# Fitting a nanobody to a strand of a fungal phosphatase

A protein surface that mixes exposed backbone, greasy side chains and charges is awkward to bind. Covering the greasy parts is favorable, but every polar group that loses its water needs a suitable new partner. That is the problem at this site on a protein-tyrosine phosphatase from Mucoromycotina, where a β-strand lies among helices and loops. All structures and binding outcomes here come from computation, and none from experiment.

Target sequence: MPGLPPLIPPFRFAAVEDNVFRGGFPKLRNLRFIKRLHLKTLLSLTPDPLPEEIQQFCNEQDITMIHLKVDKMKEDNIPLTYTRTIVAIQTIIDPTNLPIYIHCLDGSDVIGLVVGCLRKLEMWNTSSAMGEYLR

Starting nanobody (VHH): QVQLVESGGGLVQPGGSLRLSCAASGFTFSTSYMSWVRQAPGEGFEWVSSISTRGRIIDGDSAKGRFTTSRDDAKNTLYLQMSNLQPEDTGVYYCATSKVITFDDDYPSWGQGTQVTVSS

Both chains are numbered sequentially, without an antibody numbering scheme, and mutations always refer to the binder. At the start, the binder's CDR3 pairs with the target strand around M65 and H67, CDR1 lies against the same strand, and CDR2 reaches the neighboring loops. Each candidate is built from the running best, initially the starting nanobody, and compared with it.

## The CDR loops around target T64 and M65

The first candidate, Y33R, makes the modelled interaction much weaker. The binder's Y33, in CDR1, packs against target M65 and hydrogen-bonds to its backbone. With arginine, no reliable complex emerges. Arginine can donate hydrogen bonds, but its flexible, charged chain is probably a poor substitute for a ring that both covers methionine and positions a hydroxyl.

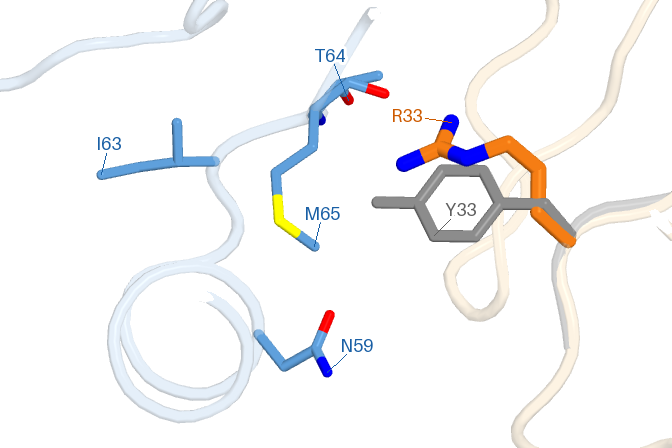
Y33R laid onto the earlier pose near target N59, I63, T64 and M65, with the old side chain gray, the new one orange and target residues blue. Only one of the repeated predictions is pictured each time, with dashes for its possible hydrogen bonds; the text follows the consensus of the predictions, so the two can differ.

With S52A+R54E, predicted binding is greatly reduced. In CDR2, S52 only grazes target T64, while R54 hydrogen-bonds to the target's N59 backbone and rests on D62. The candidate has no dependable pose. Glutamate loses arginine's donors and could repel D62, though the alanine may also contribute.

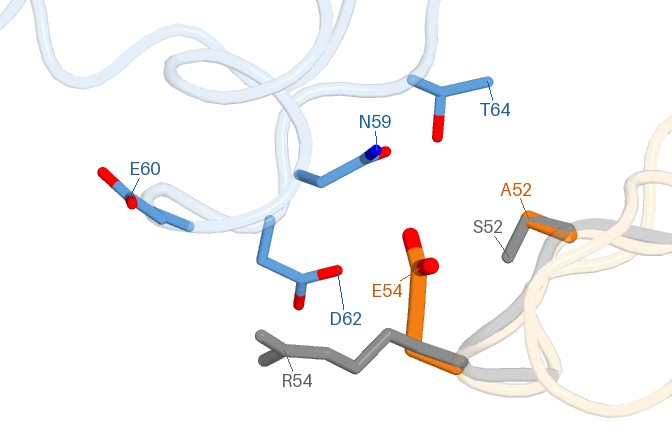
S52A+R54E laid onto the earlier pose near target N59, E60, D62 and T64.

R56Y is predicted to be harmful. This CDR2 arginine hydrogen-bonds to the backbone of target K40 and T96, and also to T41, T64 and N97. Tyrosine leaves the placement uncertain, plausibly because one hydroxyl cannot serve the many partners of a guanidinium group.

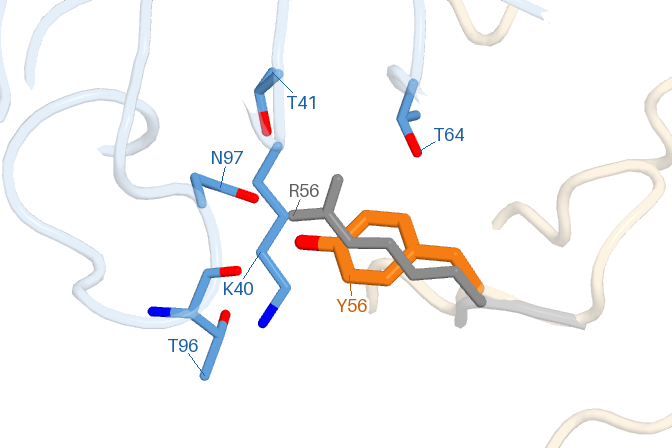
R56Y laid onto the earlier pose near target K40, T41, T64, T96 and N97.

The predicted effect of Y33F+F103S is strongly negative, and no convincing complex forms. Phenylalanine keeps the ring at 33 but loses its hydroxyl. In CDR3, serine replaces a ring that packs against target I66, L68 and V87. Either loss could explain the result.

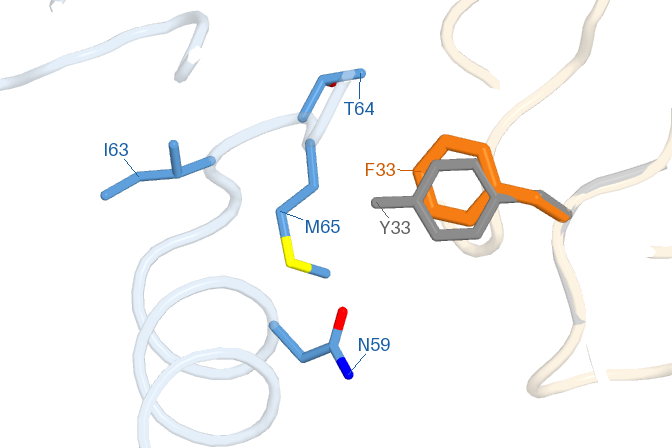
Y33F laid onto the earlier pose near target N59, I63, T64 and M65.

Y33M+K99H leaves predicted binding far weaker. Methionine is hydrophobic but cannot reproduce tyrosine's hydrogen bond, while histidine shortens a CDR3 lysine that only brushes target Q55 and M65. With no trustworthy pose, neither mutation can be read separately.

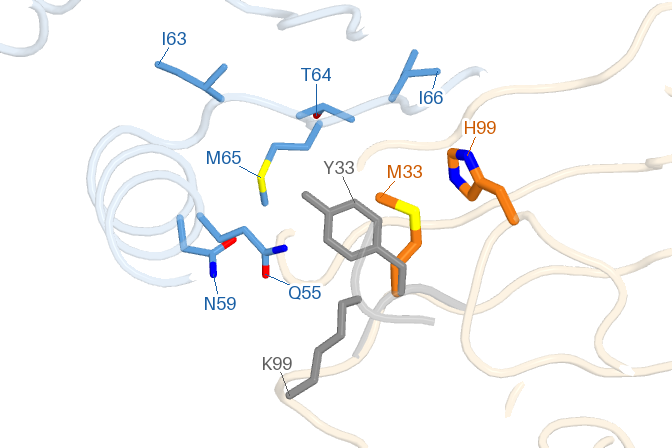
Y33M+K99H laid onto the earlier pose near target Q55, N59, T64 and M65.

For Y33I+T102V, the modelled interaction weakens sharply. The binder's T102, in CDR3, hydrogen-bonds to the backbone of target H67, and valine copies its shape without the hydroxyl. Isoleucine removes both ring and hydroxyl at 33. The candidate cannot be placed confidently, perhaps because two backbone partners disappear together.

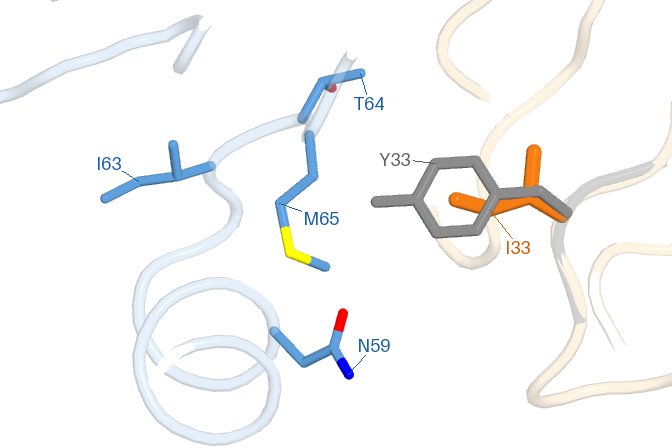
Y33I laid onto the earlier pose near target N59, I63, T64 and M65.

R56L+T102L is predicted to be very harmful and yields no settled pose. Leucine side chains can make neither R56's network of hydrogen bonds nor T102's bond to target H67. Covering these polar target groups with hydrocarbon would probably leave them unsatisfied.

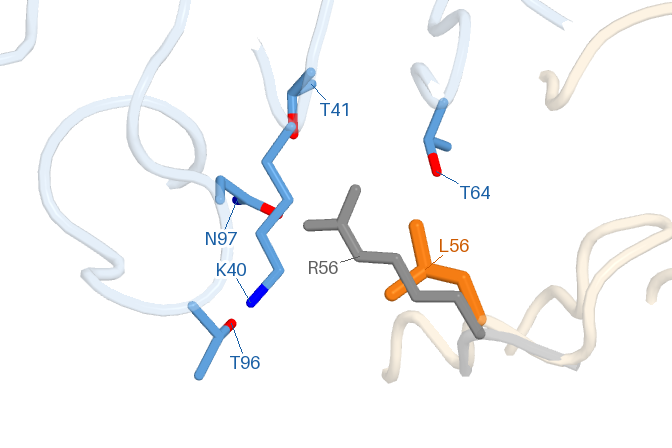
R56L laid onto the earlier pose near target K40, T41, T64, T96 and N97.

## The CDR3 strand and its CDR2 flank

With V100F+I101G, predicted binding is much weaker. The binder's V100 packs against target P49 and M65, while I101 pairs backbone to backbone with M65 and H67 and leans on I66. The candidate's binding mode is unresolved. Glycine keeps the backbone groups but removes packing and adds flexibility, which could loosen the pairing. Phenylalanine's share cannot be judged from this pair alone.

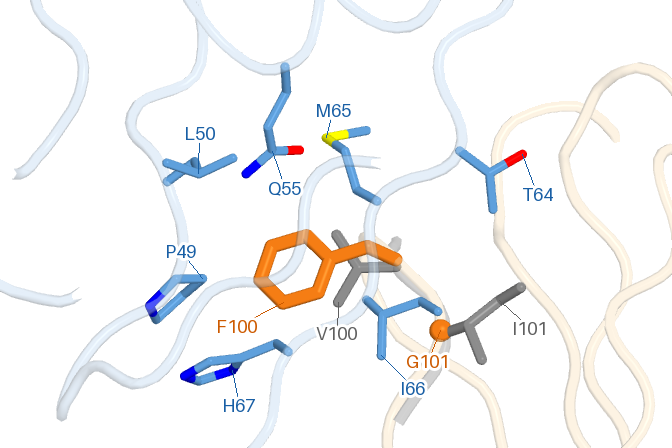
V100F+I101G beside target P49, Q55, M65, I66 and H67.

The CDR2 pair S52I+T53S has a large negative predicted effect, with no reliable pose. S52 has only a slight contact with target T64 and T53 has no steady one, so lost contacts explain little. Isoleucine may crowd the space, or the loop may change shape.

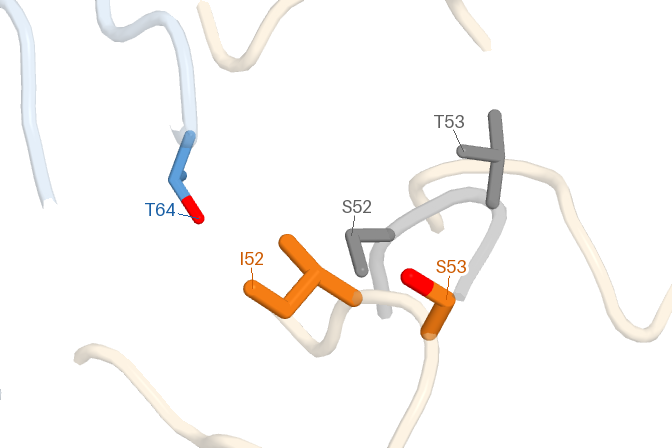
S52I+T53S beside target T64.

R56V+I58V greatly reduces predicted binding. Valine lacks the reach and donors for R56's network, and at 58 it trims a CDR2 side chain that packs on target I66. No credible complex remains, consistent with the other substitutions at 56, although the two mutations may share the cost.

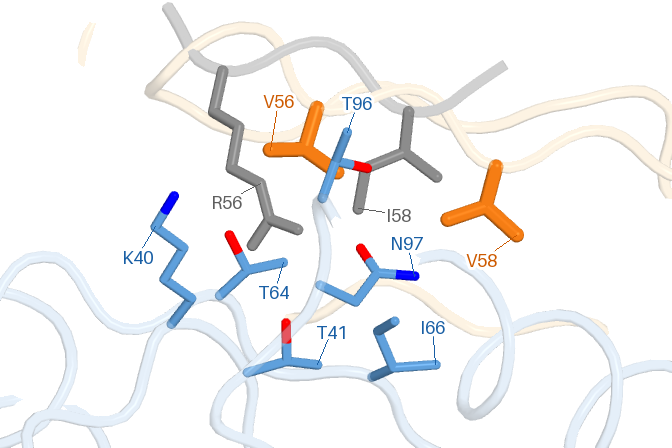
R56V+I58V beside target K40, T41, T64, I66, T96 and N97.

With V100F+I101V, the modelled interaction gets stronger. The binder's F100 keeps the packing on target P49 and M65 and extends it to H67. V101 retains both the backbone pairing and the contact with I66, although T102 loses its hydrogen bond to H67. This candidate differs from V100F+I101G only at 101, suggesting that a β-branched side chain supports the strand where glycine cannot. The larger ring may supply the gain, but it is not tested alone. Both mutations enter the running best.

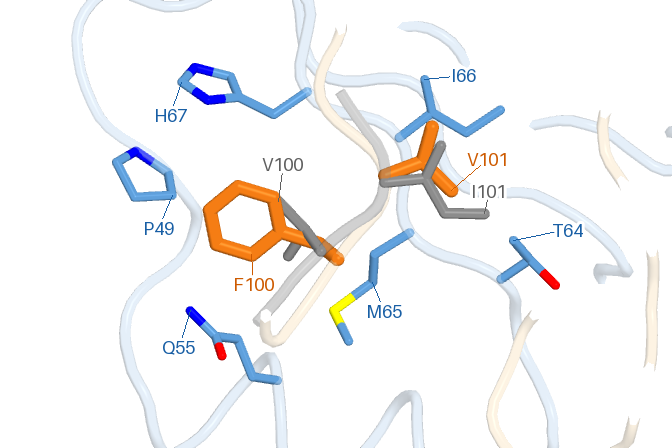
V100F+I101V beside target P49, Q55, M65, I66 and H67.

Predicted binding is far weaker with S52V+K99V, which lacks a dependable pose. Both original side chains touch the target only lightly, so their contacts do not account for so large a loss. Valine may fit poorly beside target T64, or removing the lysine may cost an attraction to target E52.

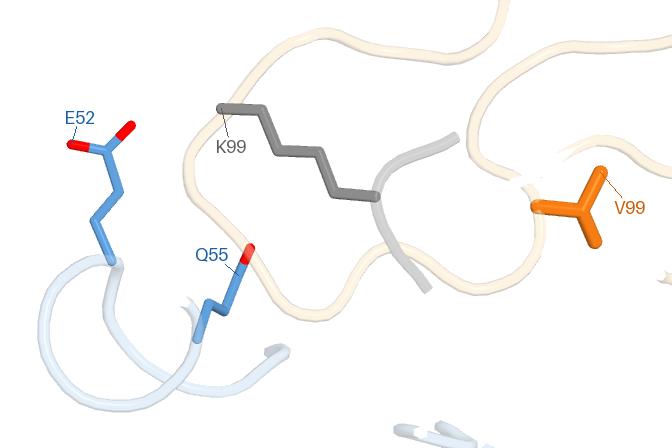
K99V laid onto the earlier pose near target E52 and Q55.

## CDR3 and the helix bearing target R84 and V87

T102S+D104I has a negative predicted effect. Serine at 102 skims target H67 just as threonine does. The binder's D104, however, forms a salt bridge with target R84, whereas I104 finds no steady partner. Losing that charge pair is the likelier cause, though the mutations are not separated.

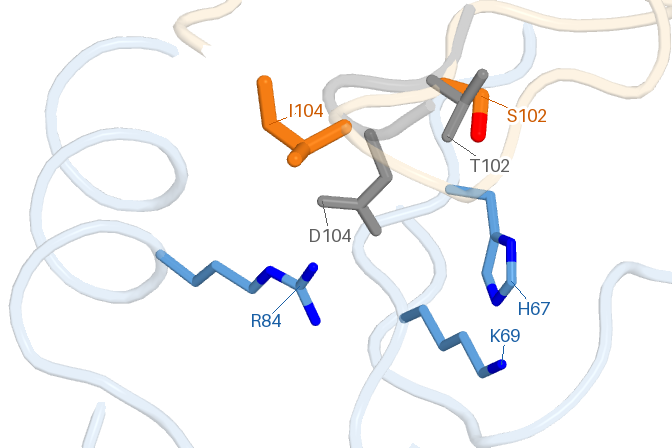
T102S+D104I beside target H67, K69 and R84.

F103L improves predicted binding. Leucine gives up phenylalanine's contact with target I66 but keeps L68 and V87. Elsewhere, the binder's D104 gains packing against target K69, and R56 loses its bond to the target's T96 backbone. The patch seems to suit a smaller hydrophobic group, perhaps because the loop can then settle differently. L103 joins the running best.

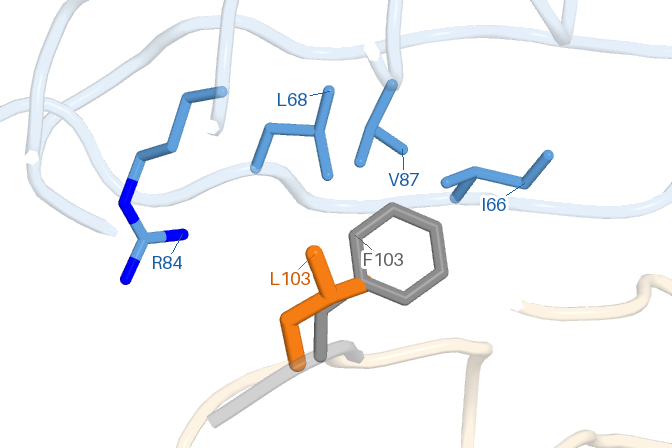
F103L beside target I66, L68, R84 and V87.

## CDR2 beside target T64

S52D+I57V is predicted to be helpful. Where serine only grazes target T64, aspartate packs against it and forms a hydrogen bond. Position 57 has no steady target contact before or after. The new bond is the natural explanation, although an indirect effect of valine remains possible. Both mutations are carried forward.

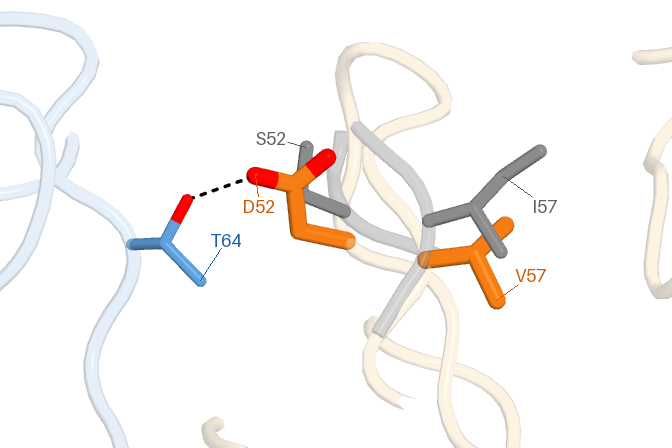
S52D+I57V beside target T64.

D52T makes the modelled interaction much weaker. Threonine still packs on target T64, but the hydrogen bond is gone. The binder also loses the packing of framework residue W47 on target V87 and of I58 on target I66. This single mutation suggests that the carboxylate helps seat the surrounding interface in a way a short hydroxyl side chain does not.

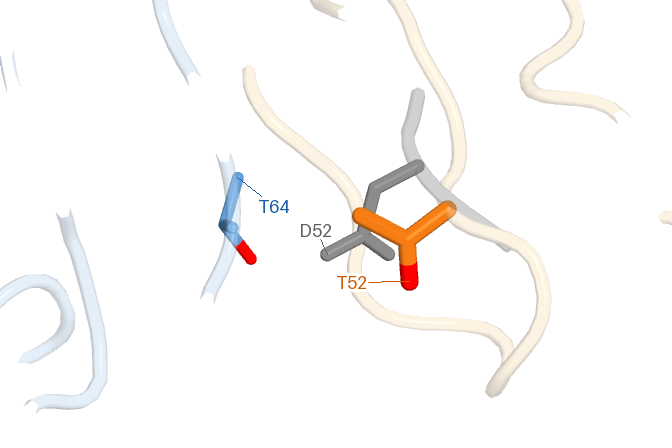
D52T beside target T64.

With D52T+I58V, predicted binding is reduced. The bond from 52 to target T64 is again missing, V58 only brushes target T64 and I66, and W47 loses target V87. The binder's R54 regains a bond to the target's N59 backbone, while R56 packs on target T64 but comes close to the like charge of K40. These shifts evidently do not make up for the losses.

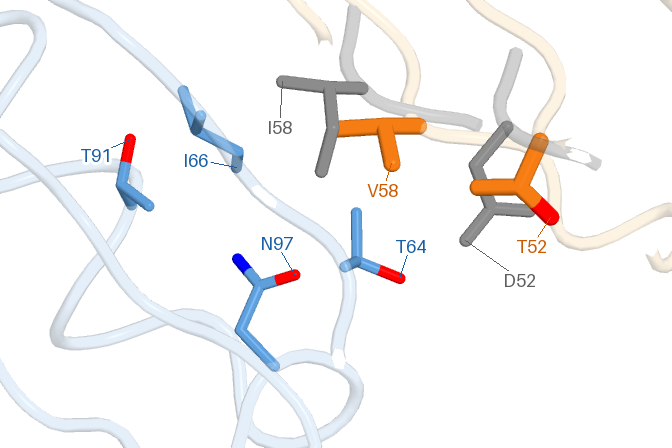
D52T+I58V beside target T64, I66, T91 and N97.

D52T+T53P also gives weaker predicted binding. T52 packs on target T64 without a hydrogen bond, and proline, like the threonine it replaces at 53, makes no steady contact. The loss is smaller than with D52T alone, a difference the contacts do not explain.

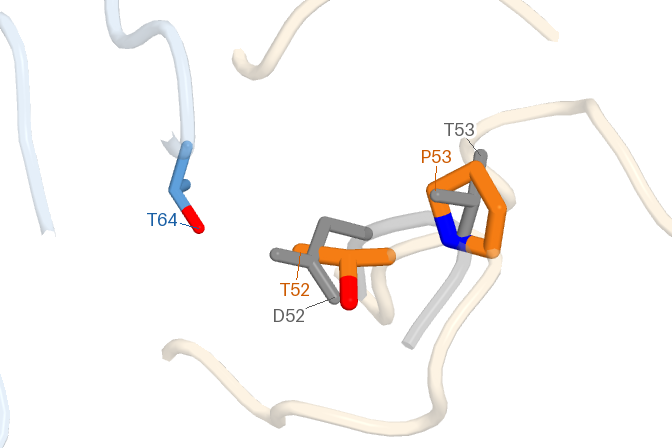
D52T+T53P beside target T64.

## The whole interface

The best design overall carries S52D+I57V+V100F+I101V+F103L. Its predicted binding is much stronger than the starting nanobody's, and its interface is modelled with confidence.

Final nanobody: QVQLVESGGGLVQPGGSLRLSCAASGFTFSTSYMSWVRQAPGEGFEWVSSIDTRGRVIDGDSAKGRFTTSRDDAKNTLYLQMSNLQPEDTGVYYCATSKFVTLDDDYPSWGQGTQVTVSS

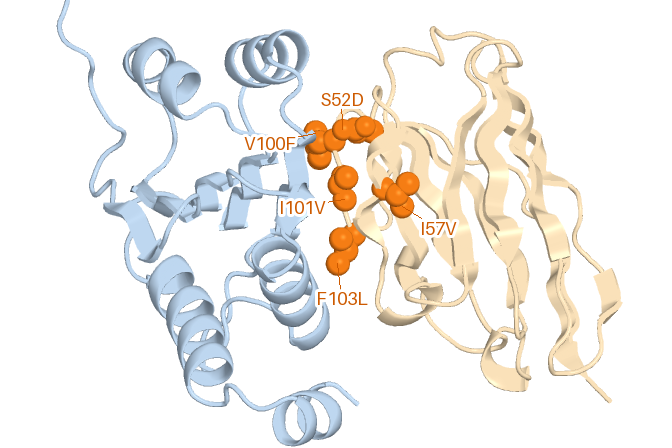
The final complex, with the target pale blue, the binder pale orange and side chains that differ from the start as orange spheres.

## What this target wants from a binder

The predictions favor a CDR3 that pairs with the target's M65 and H67 backbone through a β-branched residue at 101. Hydrophobic side chains surround that pairing: phenylalanine at 100 against target P49, Q55, M65 and H67, leucine at 103 against L68 and V87, isoleucine at 58 against I66, and tryptophan at 47 against V87.

They also favor specific polar partners: tyrosine at 33 for the target's M65 backbone, aspartate at 52 for T64, and arginine at 56 for the K40 backbone, T41, T64 and N97. In the final model, the binder's R54, K99 and D104 form salt bridges with target D62, E52 and R84, respectively, though none of the three is tested alone.

The predictions argue most directly against arginine at 33, tyrosine at 56, threonine at 52 and glycine at 101. With less certainty, because the evidence comes from paired mutations, they also discourage serine at 103, reversing the charge at 54, and replacing the interface's polar side chains with plain hydrocarbon.